# Reshaping a minibinder on a putative HTH-type regulator

The surface this binder covers is mostly helical, and is formed by stretches near both ends of the target chain. It mixes hydrophobic side chains with charged and polar ones. The target is a putative HTH-type transcriptional regulator from Gammaproteobacteria, possibly just one domain of it, and the binder is a 64-residue minibinder with two helices joined by a loop. Every structure here, and every gain, loss or lack of change, is estimated by computation and has not been measured.

Target sequence: MIRSLLHKKLQTAVANVMEETINLLDLKQLEEVVKVLKKARRIFLFGVGSSGVTAEDAKNKLMRIGFQVDASGNNHFMYMQAALLTSSDVAIGLSHSGYSAETAHTIKIAKQNGATTVALTHSLRSPVTEYADYVLVNGNKQGKLQGDSIGTKIAQLFVLDLIYALLVQGEEEIAAQTKQKTLNVILEQRIK

Starting binder: DKSDEEEEKELKKLLRKHAKDIINAIKVAEEFSDEEIKELFDIATEDFMKSLKPLRKKFKKRKK

Modelled complex:
């Protein structure tokens, strides 16, 4: 009973966040971000807490279709990695609130080193957007479950999976072959 | 221009269907592990990519 009521509240929060994300997402900016990513030498994804985990998940998906991708989730290594970026690189900072100081600072460092900067956030006017060349907005309507991280995670995954799908477009066979190549080396390690 | 607006409308329509597919998959899920959520997204994204291909073919001159 209690789990069923909590489950229904989470379903409603997810639906609201997804609908808001679709309404707020600037599809022209999304297309431009995809174009820049296709040309990037290196892609650096970063965020703190659960956003860092999401960044790692996105890195793994993009790496398997052949991109040069790194991800970072905490501490000064985010800053050091951003400082090594160049104008050939793209930095993508994940901060749902837009107020993660570490993420905002990392975007600033990346921008100062010439990288194209992208912020994925719900807040158009926030520290993480100050130095972002592109802002991809995700929804924030989570209902009465204040601080519901599942809705935030799903909104971030939705936008990142859209980027993935758009990157694969026109390259589906090559992407599939590249993914299979990464799977084959894992299967070949199985001796049992 | 007006071709961009038509493509944007069709893409938004497709995005709404994609979001509905994810929401519907979540409704039937009993538990929400990170792995289960990622699998649900992978399945829905494959269907989305299949629908996206004819839309892009319709507007291909603009996105090469």
């Amino acid at each position: 009973m209690i789990r069923s009521l909590l489950h229904k509240k989470l379903q409603t929060a997810v639906a609201n966040v997804m609908e808001e994300t679709i309404n707020l997402l600037d599809l022209k900016q999304l297309e431009e971000v995809v174009k820049v990513l296709k040309k990037a030498r290196r892609i650096f994804l970063f965020g703190v807490g659960s956003s860092g985990v999401t960044a790692e998940d996105a890195k793994n998906k993009l790496m398997r279709i052949g991109f040069q991708v790194d991800a970072s989730g905490n501490n000064h290594f985010m800053y050091m990695q951003a400082a090594l970026l160049t104008s050939s690189d793209v930095a993508i900072g994940l901060s749902h609130s837009g107020y993660s100081a570490e993420t905002a600072h990392t975007i600033k460092i990346a921008k100062q080193n010439g990288a194209t900067t992208v912020a994925l956030t719900h807040s158009l006017r926030s520290p993480v957007t100050e130095y972002a060349d592109y802002v991809l907005v995700n929804g924030n309507k989570q209902g009465k479950l204040q601080g519901d991280s599942i809705g935030t995670k799903i909104a971030q995954l939705f936008v990142l999976d859209l980027i993935y799908a758009l990157l694969v477009q026109g390259e589906e066979e090559i992407a599939a072959q590249t993914k299979q190549k990464t799977l084959n080396v894992i299967l070949e390690q199985r001796i049992k | 221009d007006k071709s961009d607006e038509e493509e944007e409308k069709e893409l938004k329509k497709l995005l709404r269907k994609h979001a509905k597919d994810i929401i519907n998959a979540i409704k039937v899920a009993e538990e929400f592990s990170d792995e289960e959520i990622k699998e649900l997204f992978d399945i829905a994204t494959e269907d989305f990519m299949k629908s996206l291909k004819p839309l892009r073919k319709k507007f291909k001159k603009r996105k090469k």

Each variant is built from, and compared with, the working design, meaning the best one up to that point. Replacements are always in the binder.

## Contacts around target Met18 and Phe158

Ala19Val + Arg56Met + Lys63Ser is a poorer predicted binder than the starting design. In helix 1, Val19 keeps the alanine's contacts with target Met18 and Phe158 and adds target Ile22. In helix 2, Met56 still touches target Gln169 but cannot form the arginine's salt bridge to target Glu31. Position 63 has no lasting contact either way. The lost charge pair may matter, though crowding by valine is also possible.

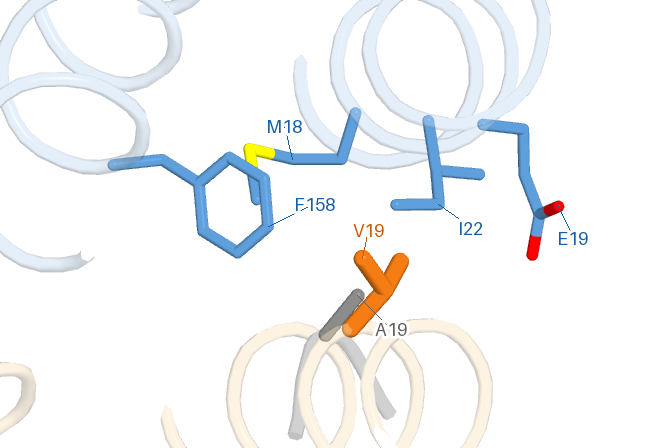
Ala19Val beside target Met18, Glu19, Ile22 and Phe158, with the old side chain gray, the new one orange and target residues blue, as in all the close-ups. In every panel, a dashed line is a polar contact in that particular model; some don't hold up in repeat predictions, and the text doesn't count them.

Leu11Asp + Ala19Ile + Lys27Gln is predicted to diminish binding sharply. The variant cannot be placed reliably on the target, so only the old contacts offer clues. Asp11 puts a charge where leucine lay against target Leu27, Ile19 adds bulk beside target Met18 and Phe158, and Gln27 replaces a lysine that met target Gln11.

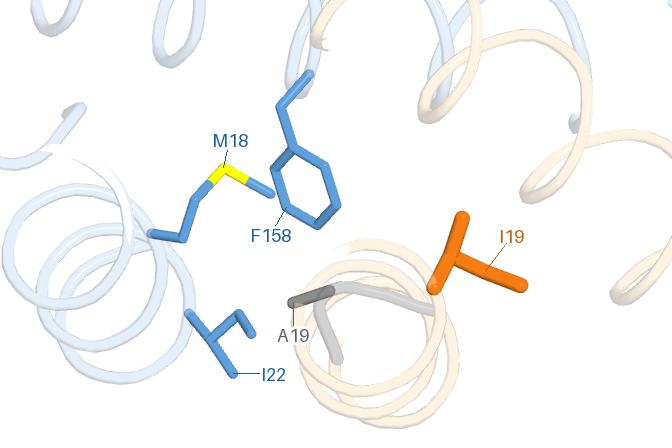
Ala19Ile, overlaid on the earlier design's pose, with target Met18, Ile22 and Phe158.

With Ala29Arg + Phe41Tyr, predicted affinity decreases steeply and the binding mode becomes uncertain. Binder Ala29, in the loop, made a backbone hydrogen bond with target His7. Binder Phe41, in helix 2, nestled among target Ile154, Leu157, Phe158 and Asp161. Tyrosine's hydroxyl may fit badly in that largely nonpolar site, but the arginine could also disturb the loop.

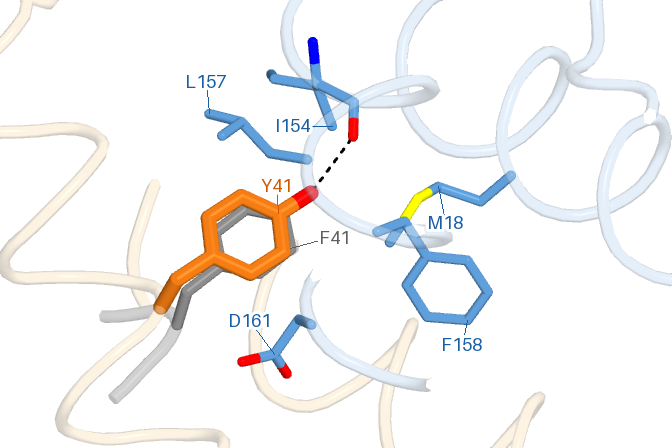
Phe41Tyr among target Met18, Ile154, Leu157, Phe158 and Asp161.

Ile26Gln + Lys38Tyr + Thr45Ala is expected to be a much weaker binder, and no dependable model of its complex emerges. Binder Ile26 rested on target Val14, binder Lys38 paired with target Asp57, and binder Thr45 hydrogen-bonded to target Asp161. The new side chains give up hydrophobic character, charge and a hydroxyl respectively, so the cause cannot be singled out.

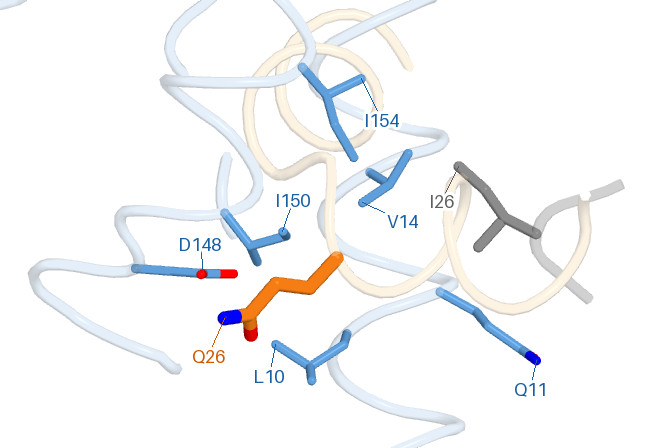
Ile26Gln, superimposed on the earlier design's pose, near target Leu10, Gln11, Val14, Asp148, Ile150 and Ile154.

## Helix 1 near target Leu27

Leu11Phe + Arg16His + Leu52Arg is predicted to destabilize the complex severely, leaving its arrangement in doubt. Binder Arg16 formed a salt bridge with target Glu19, hydrogen-bonded to target Asn23 and leaned on target Ile22. A shorter, mostly neutral histidine is unlikely to do all of that. Phe11 also enlarges the side chain facing target Leu27, while Arg52 brings a charge to where leucine touched target Gln169.

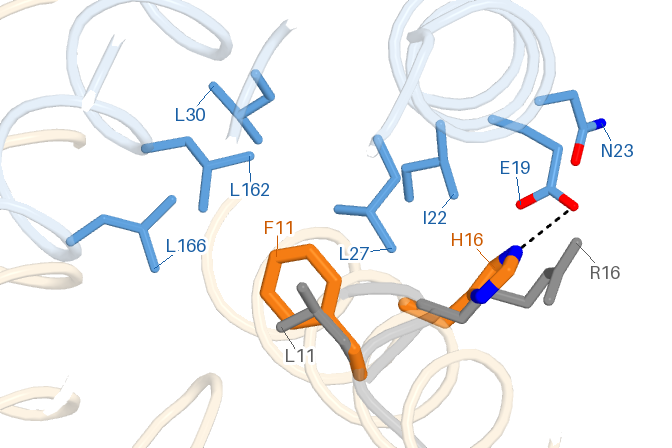
Arg16His and Leu11Phe with target Glu19, Ile22, Asn23, Leu27, Leu30, Leu162 and Leu166.

Glu8Arg + Lys12Arg is predicted to boost binding. Both old side chains simply lay against target Leu27, and both arginines preserve that contact. Arg8 also reaches target Lys28 and forms a salt bridge with target Glu31, which loses its pairing with binder Arg56. Arg12 adds a hydrogen bond to the backbone of target Ile22. Arginine seems suited to this edge, since its long stem can cover a leucine while its tip finds a polar partner. The pair is carried forward as the working design.

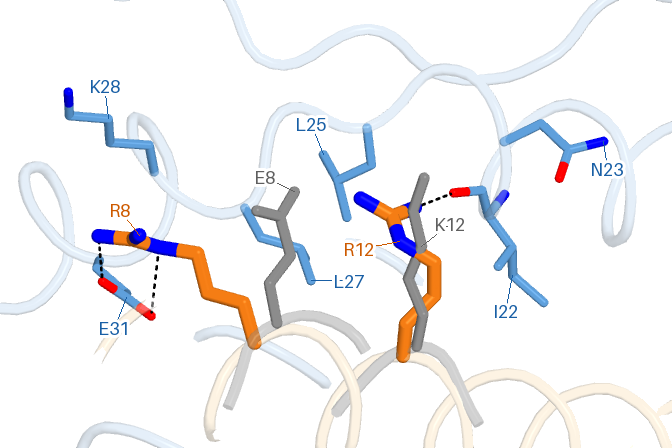
Lys12Arg and Glu8Arg beside target Ile22, Asn23, Leu25, Leu27, Lys28 and Glu31.

## Hydrophobic contacts along both helices

Ile23Val + Ile26Asn + Asp42Gln is a far poorer predicted binder, with no trustworthy placement on the target. Val23 shortens a side chain that covered target Ala15 and Met18, and Asn26 sets a polar amide where isoleucine met target Val14. Gln42 removes a charge that was attracted to target Lys61 but lay close to the like-charged target Asp161. Thinner hydrophobic packing is one plausible cause.

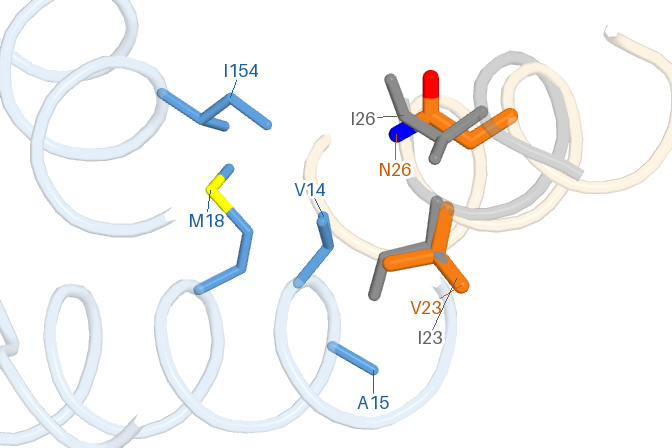
Ile23Val and Ile26Asn with target Val14, Ala15, Met18 and Ile154.

Predicted affinity decreases greatly for Arg12Glu + Ile26Arg + Glu30Lys, whose position on the target is unresolved. Glutamate cannot donate the hydrogen bond that binder Arg12 made to the backbone of target Ile22. Arg26 places a charge by target Val14, whereas binder Glu30 had no persistent contact to lose. Every polar replacement tried at position 26 accompanies a large loss, although none is tested alone.

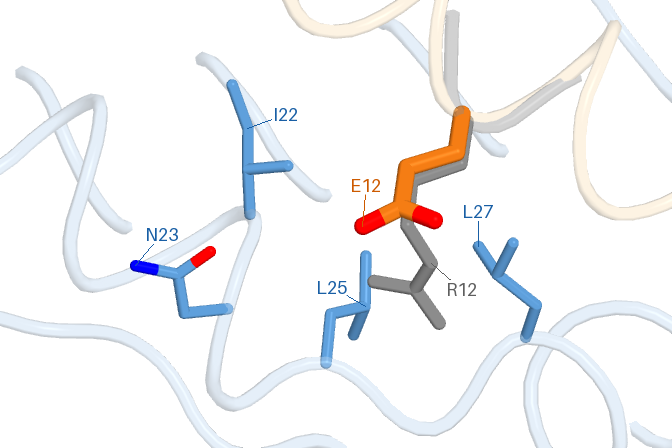
Arg12Glu next to target Ile22, Asn23, Leu25 and Leu27.

Leu11Lys + Phe48Ala + Leu52Ser is predicted to diminish binding drastically, and its modelled complex is unreliable. Binder Leu11 touched target Leu27, binder Phe48 covered target Leu162 and Ala165, and binder Leu52 met target Ala165, Leu166 and Gln169. Charged or small side chains at these positions probably leave that hydrophobic surface poorly covered.

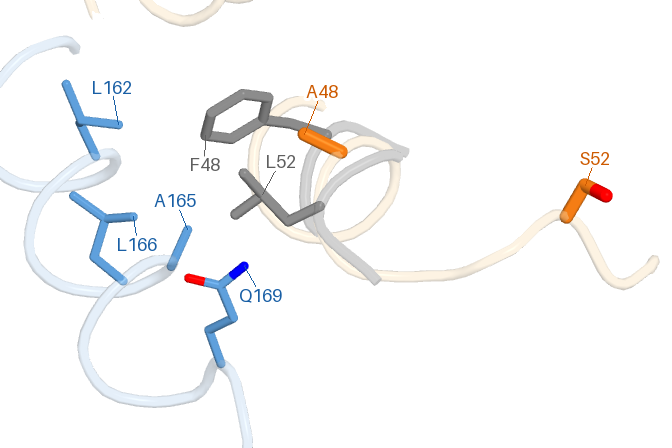
Leu52Ser and Phe48Ala, laid over the earlier design's pose, with target Leu162, Ala165, Leu166 and Gln169.

## Helix 2 across target Leu157 and Asp161

Arg8Pro + Phe41Leu is expected to be a weaker binder. Pro8 only grazes target Leu27 and loses target Lys28 and Glu31, the latter pairing with binder Arg56 again. Proline also tends to disrupt helices. Leu41 keeps target Leu157 but no longer reaches target Ile154, Phe158 or Asp161, suggesting that it is too small to stand in for the ring. Either replacement could account for the decline.

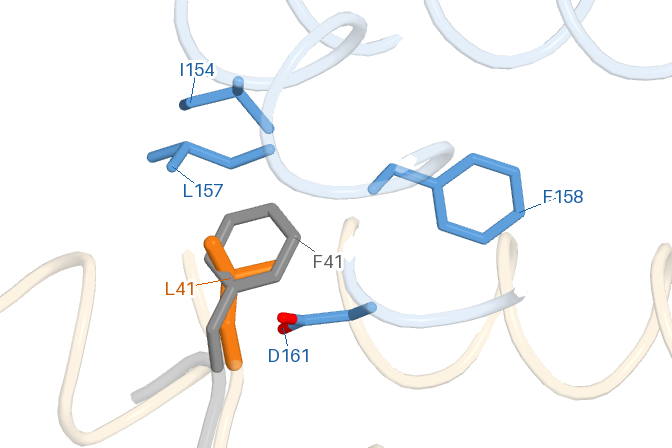
Phe41Leu with target Ile154, Leu157, Phe158 and Asp161.

Arg8Lys + Thr45Arg + Met49Leu leaves predicted affinity about the same. Lys8 gives up the salt bridge to target Glu31, which binder Arg56 takes over. Arg45 turns a hydrogen bond with target Asp161 into a salt bridge and touches target Tyr164 and Ala165, but approaches the positive target Lys61. Leu49 trades target Tyr164 and Val168 for target Gln169. Gains and losses may cancel, and the working design stays as it is.

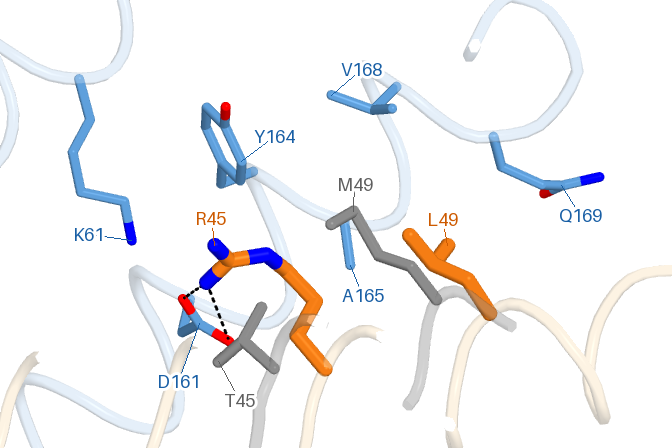
Thr45Arg and Met49Leu with target Lys61, Asp161, Tyr164, Ala165, Val168 and Gln169.

Ala19Leu + Ile37Glu + Phe41Leu is predicted to destabilize the complex greatly, and no convincing bound arrangement is found. Leu19 must fit where alanine already touched target Met18, Ile22 and Phe158. Glu37 brings a charge to target Ile150, previously met by isoleucine, and Leu41 again removes the ring. Crowding and lost hydrophobic contact may both contribute.

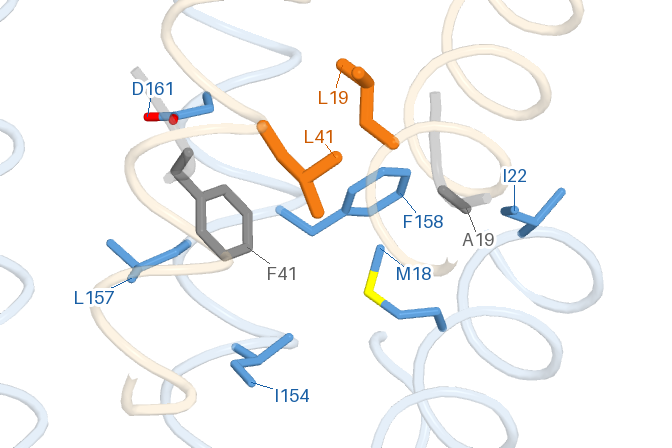
Ala19Leu and Phe41Leu, set onto the earlier design's pose, with target Met18, Ile22, Ile154, Leu157, Phe158 and Asp161.

## Helix 1 between target Leu27 and Leu162

For Ser3Met + Leu15Met, predicted binding is essentially unchanged. Met3 touches target Glu31 and makes a backbone hydrogen bond with it, where serine had no regular partner. Met15 spans target Leu27 and Leu162, while the working design's leucine reaches only the latter. The added contacts bring no evident benefit, and the variant is not kept.

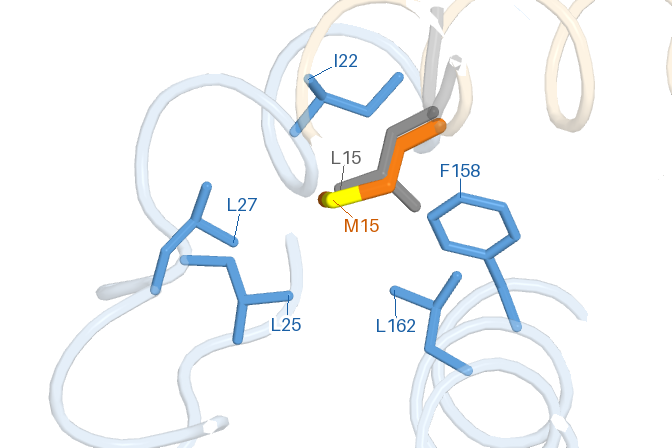
Leu15Met among target Ile22, Leu25, Leu27, Phe158 and Leu162.

Leu11Phe + Leu15Met + His18Phe is a better predicted binder. Phe11 extends from target Leu27 to target Leu30 and Leu166. Met15 adds target Ile22 and Leu27 to its contact with target Leu162. Phe18 keeps the histidine's contact with target Phe158 and gains target Asp161 and Leu162. Together they appear to cover this leucine-rich patch more fully, and all three enter the working design.

Leu15Met brought no gain alongside Ser3Met, so the phenylalanines may matter more, but neither is isolated. The result also suggests that the earlier loss involving Leu11Phe came from Arg16His or Leu52Arg.

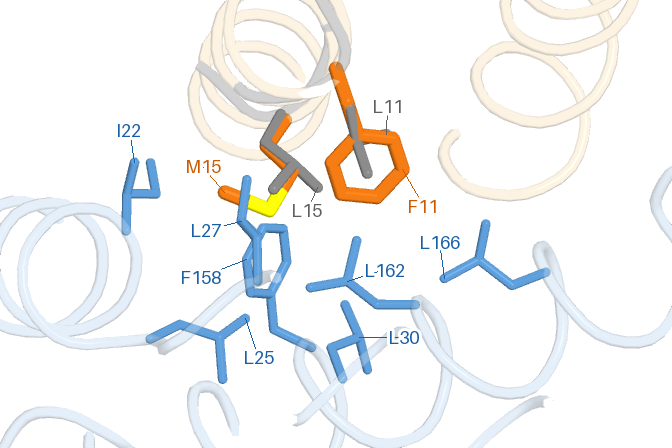
Leu15Met and Leu11Phe with target Ile22, Leu25, Leu27, Leu30, Phe158, Leu162 and Leu166.

## Helix 2 beside target Tyr164 and Ala165

With Lys38Asn + Thr45Arg, the design is expected to be a much weaker binder. Position 38 now only brushes target Asp57, whether as lysine or asparagine. Arg45 again pairs with target Asp161 while sitting near target Lys61. Elsewhere, binder Ile37, Met49 and Leu52 lose target Ile150, Tyr164 and Ala165 respectively, though other contacts form. Helix 2 may be shifting, but the contacts do not fully explain so large a drop.

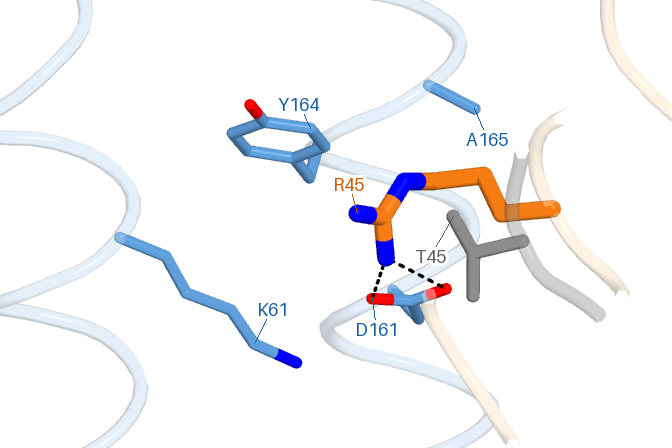
Thr45Arg with target Lys61, Asp161, Tyr164 and Ala165.

Predicted affinity decreases with Ile23Leu + Thr45Arg. Leu23 keeps target Ala15 but exchanges target Met18 for Val14, and binder Ile22 loses target Met18 as well. Arg45 shows the same mix of attraction to target Asp161 and likely repulsion from target Lys61. Since Thr45Arg also appears in a neutral variant, it may not be harmful by itself, but no variant containing it improves.

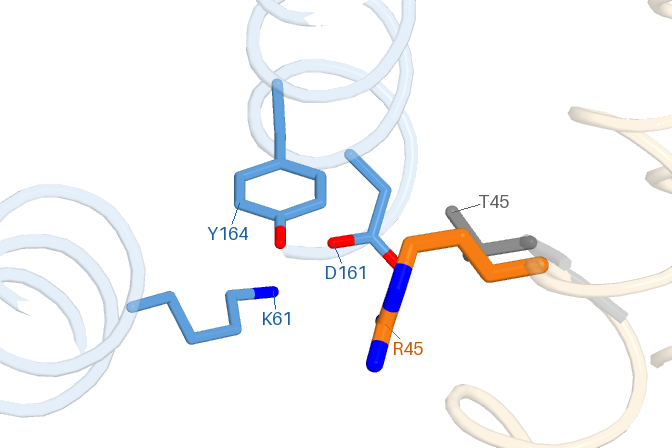
Thr45Arg beside target Lys61, Asp161 and Tyr164.

Phe11Leu + Phe48Ser is predicted to diminish binding markedly. Leu11 still touches target Leu27, Leu30 and Leu166, just as the phenylalanine did. Ser48, however, loses target Leu162 and Ala165 and finds no stable partner. Removing the ring at position 48 is therefore the likelier cause, in keeping with the large loss in the variant containing Phe48Ala.

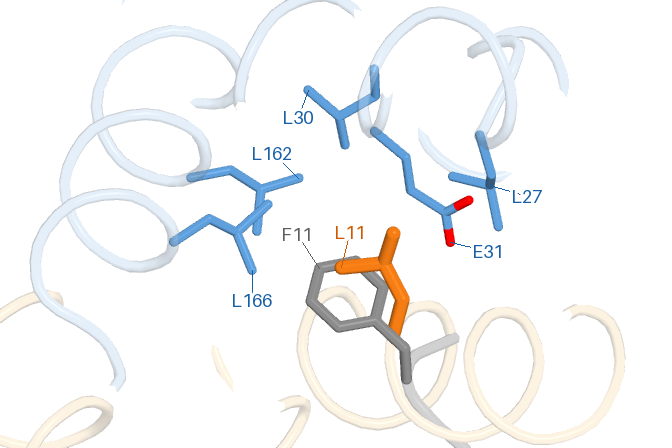
Phe11Leu with target Leu27, Leu30, Glu31, Leu162 and Leu166.

## What this surface asks of a binder

The best design overall carries Glu8Arg + Leu11Phe + Lys12Arg + Leu15Met + His18Phe, all in helix 1. It is a better predicted binder than the starting design, and its interface is modelled with confidence.

Final binder: DKSDEEERKEFRKLMRKFAKDIINAIKVAEEFSDEEIKELFDIATEDFMKSLKPLRKKFKKRKK

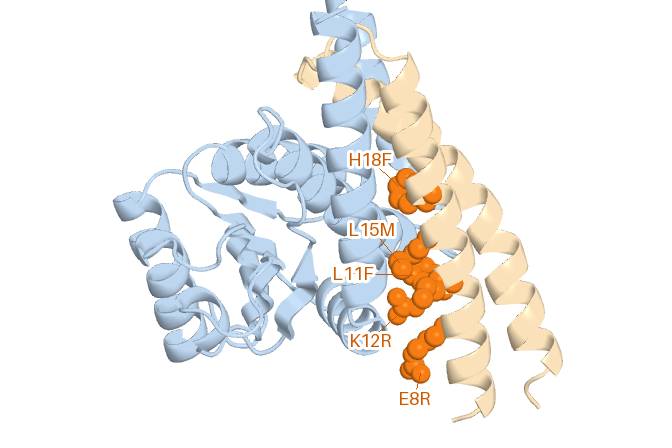
The whole final complex, with the target pale blue, the binder pale orange and the side chains that differ from the start as orange spheres.

The predictions favor broad hydrophobic coverage. Binder Phe11, Met15 and Phe18 cover the patch around target Leu27 and Leu162, binder Phe41 sits by target Leu157 and Phe158, and binder Phe48 lies over target Leu162 and Ala165. Around these, the favored binder residues are a small alanine at 19, isoleucines at 23, 26 and 37, and leucine at 52.

At the polar edge, the predictions favor arginines at binder positions 8, 12 and 16, reaching target Glu31, the backbone of target Ile22, and target Glu19 and Asn23 respectively. Binder Thr45 appears sufficient for target Asp161, where the nearby target Lys61 may offset the benefit of a positive charge.

They argue against charged or polar replacements at the hydrophobic positions, extra bulk at 19, proline at 8, and smaller side chains at 41 or 48. Because every variant combines replacements, each of these preferences is an inference from groups of changes.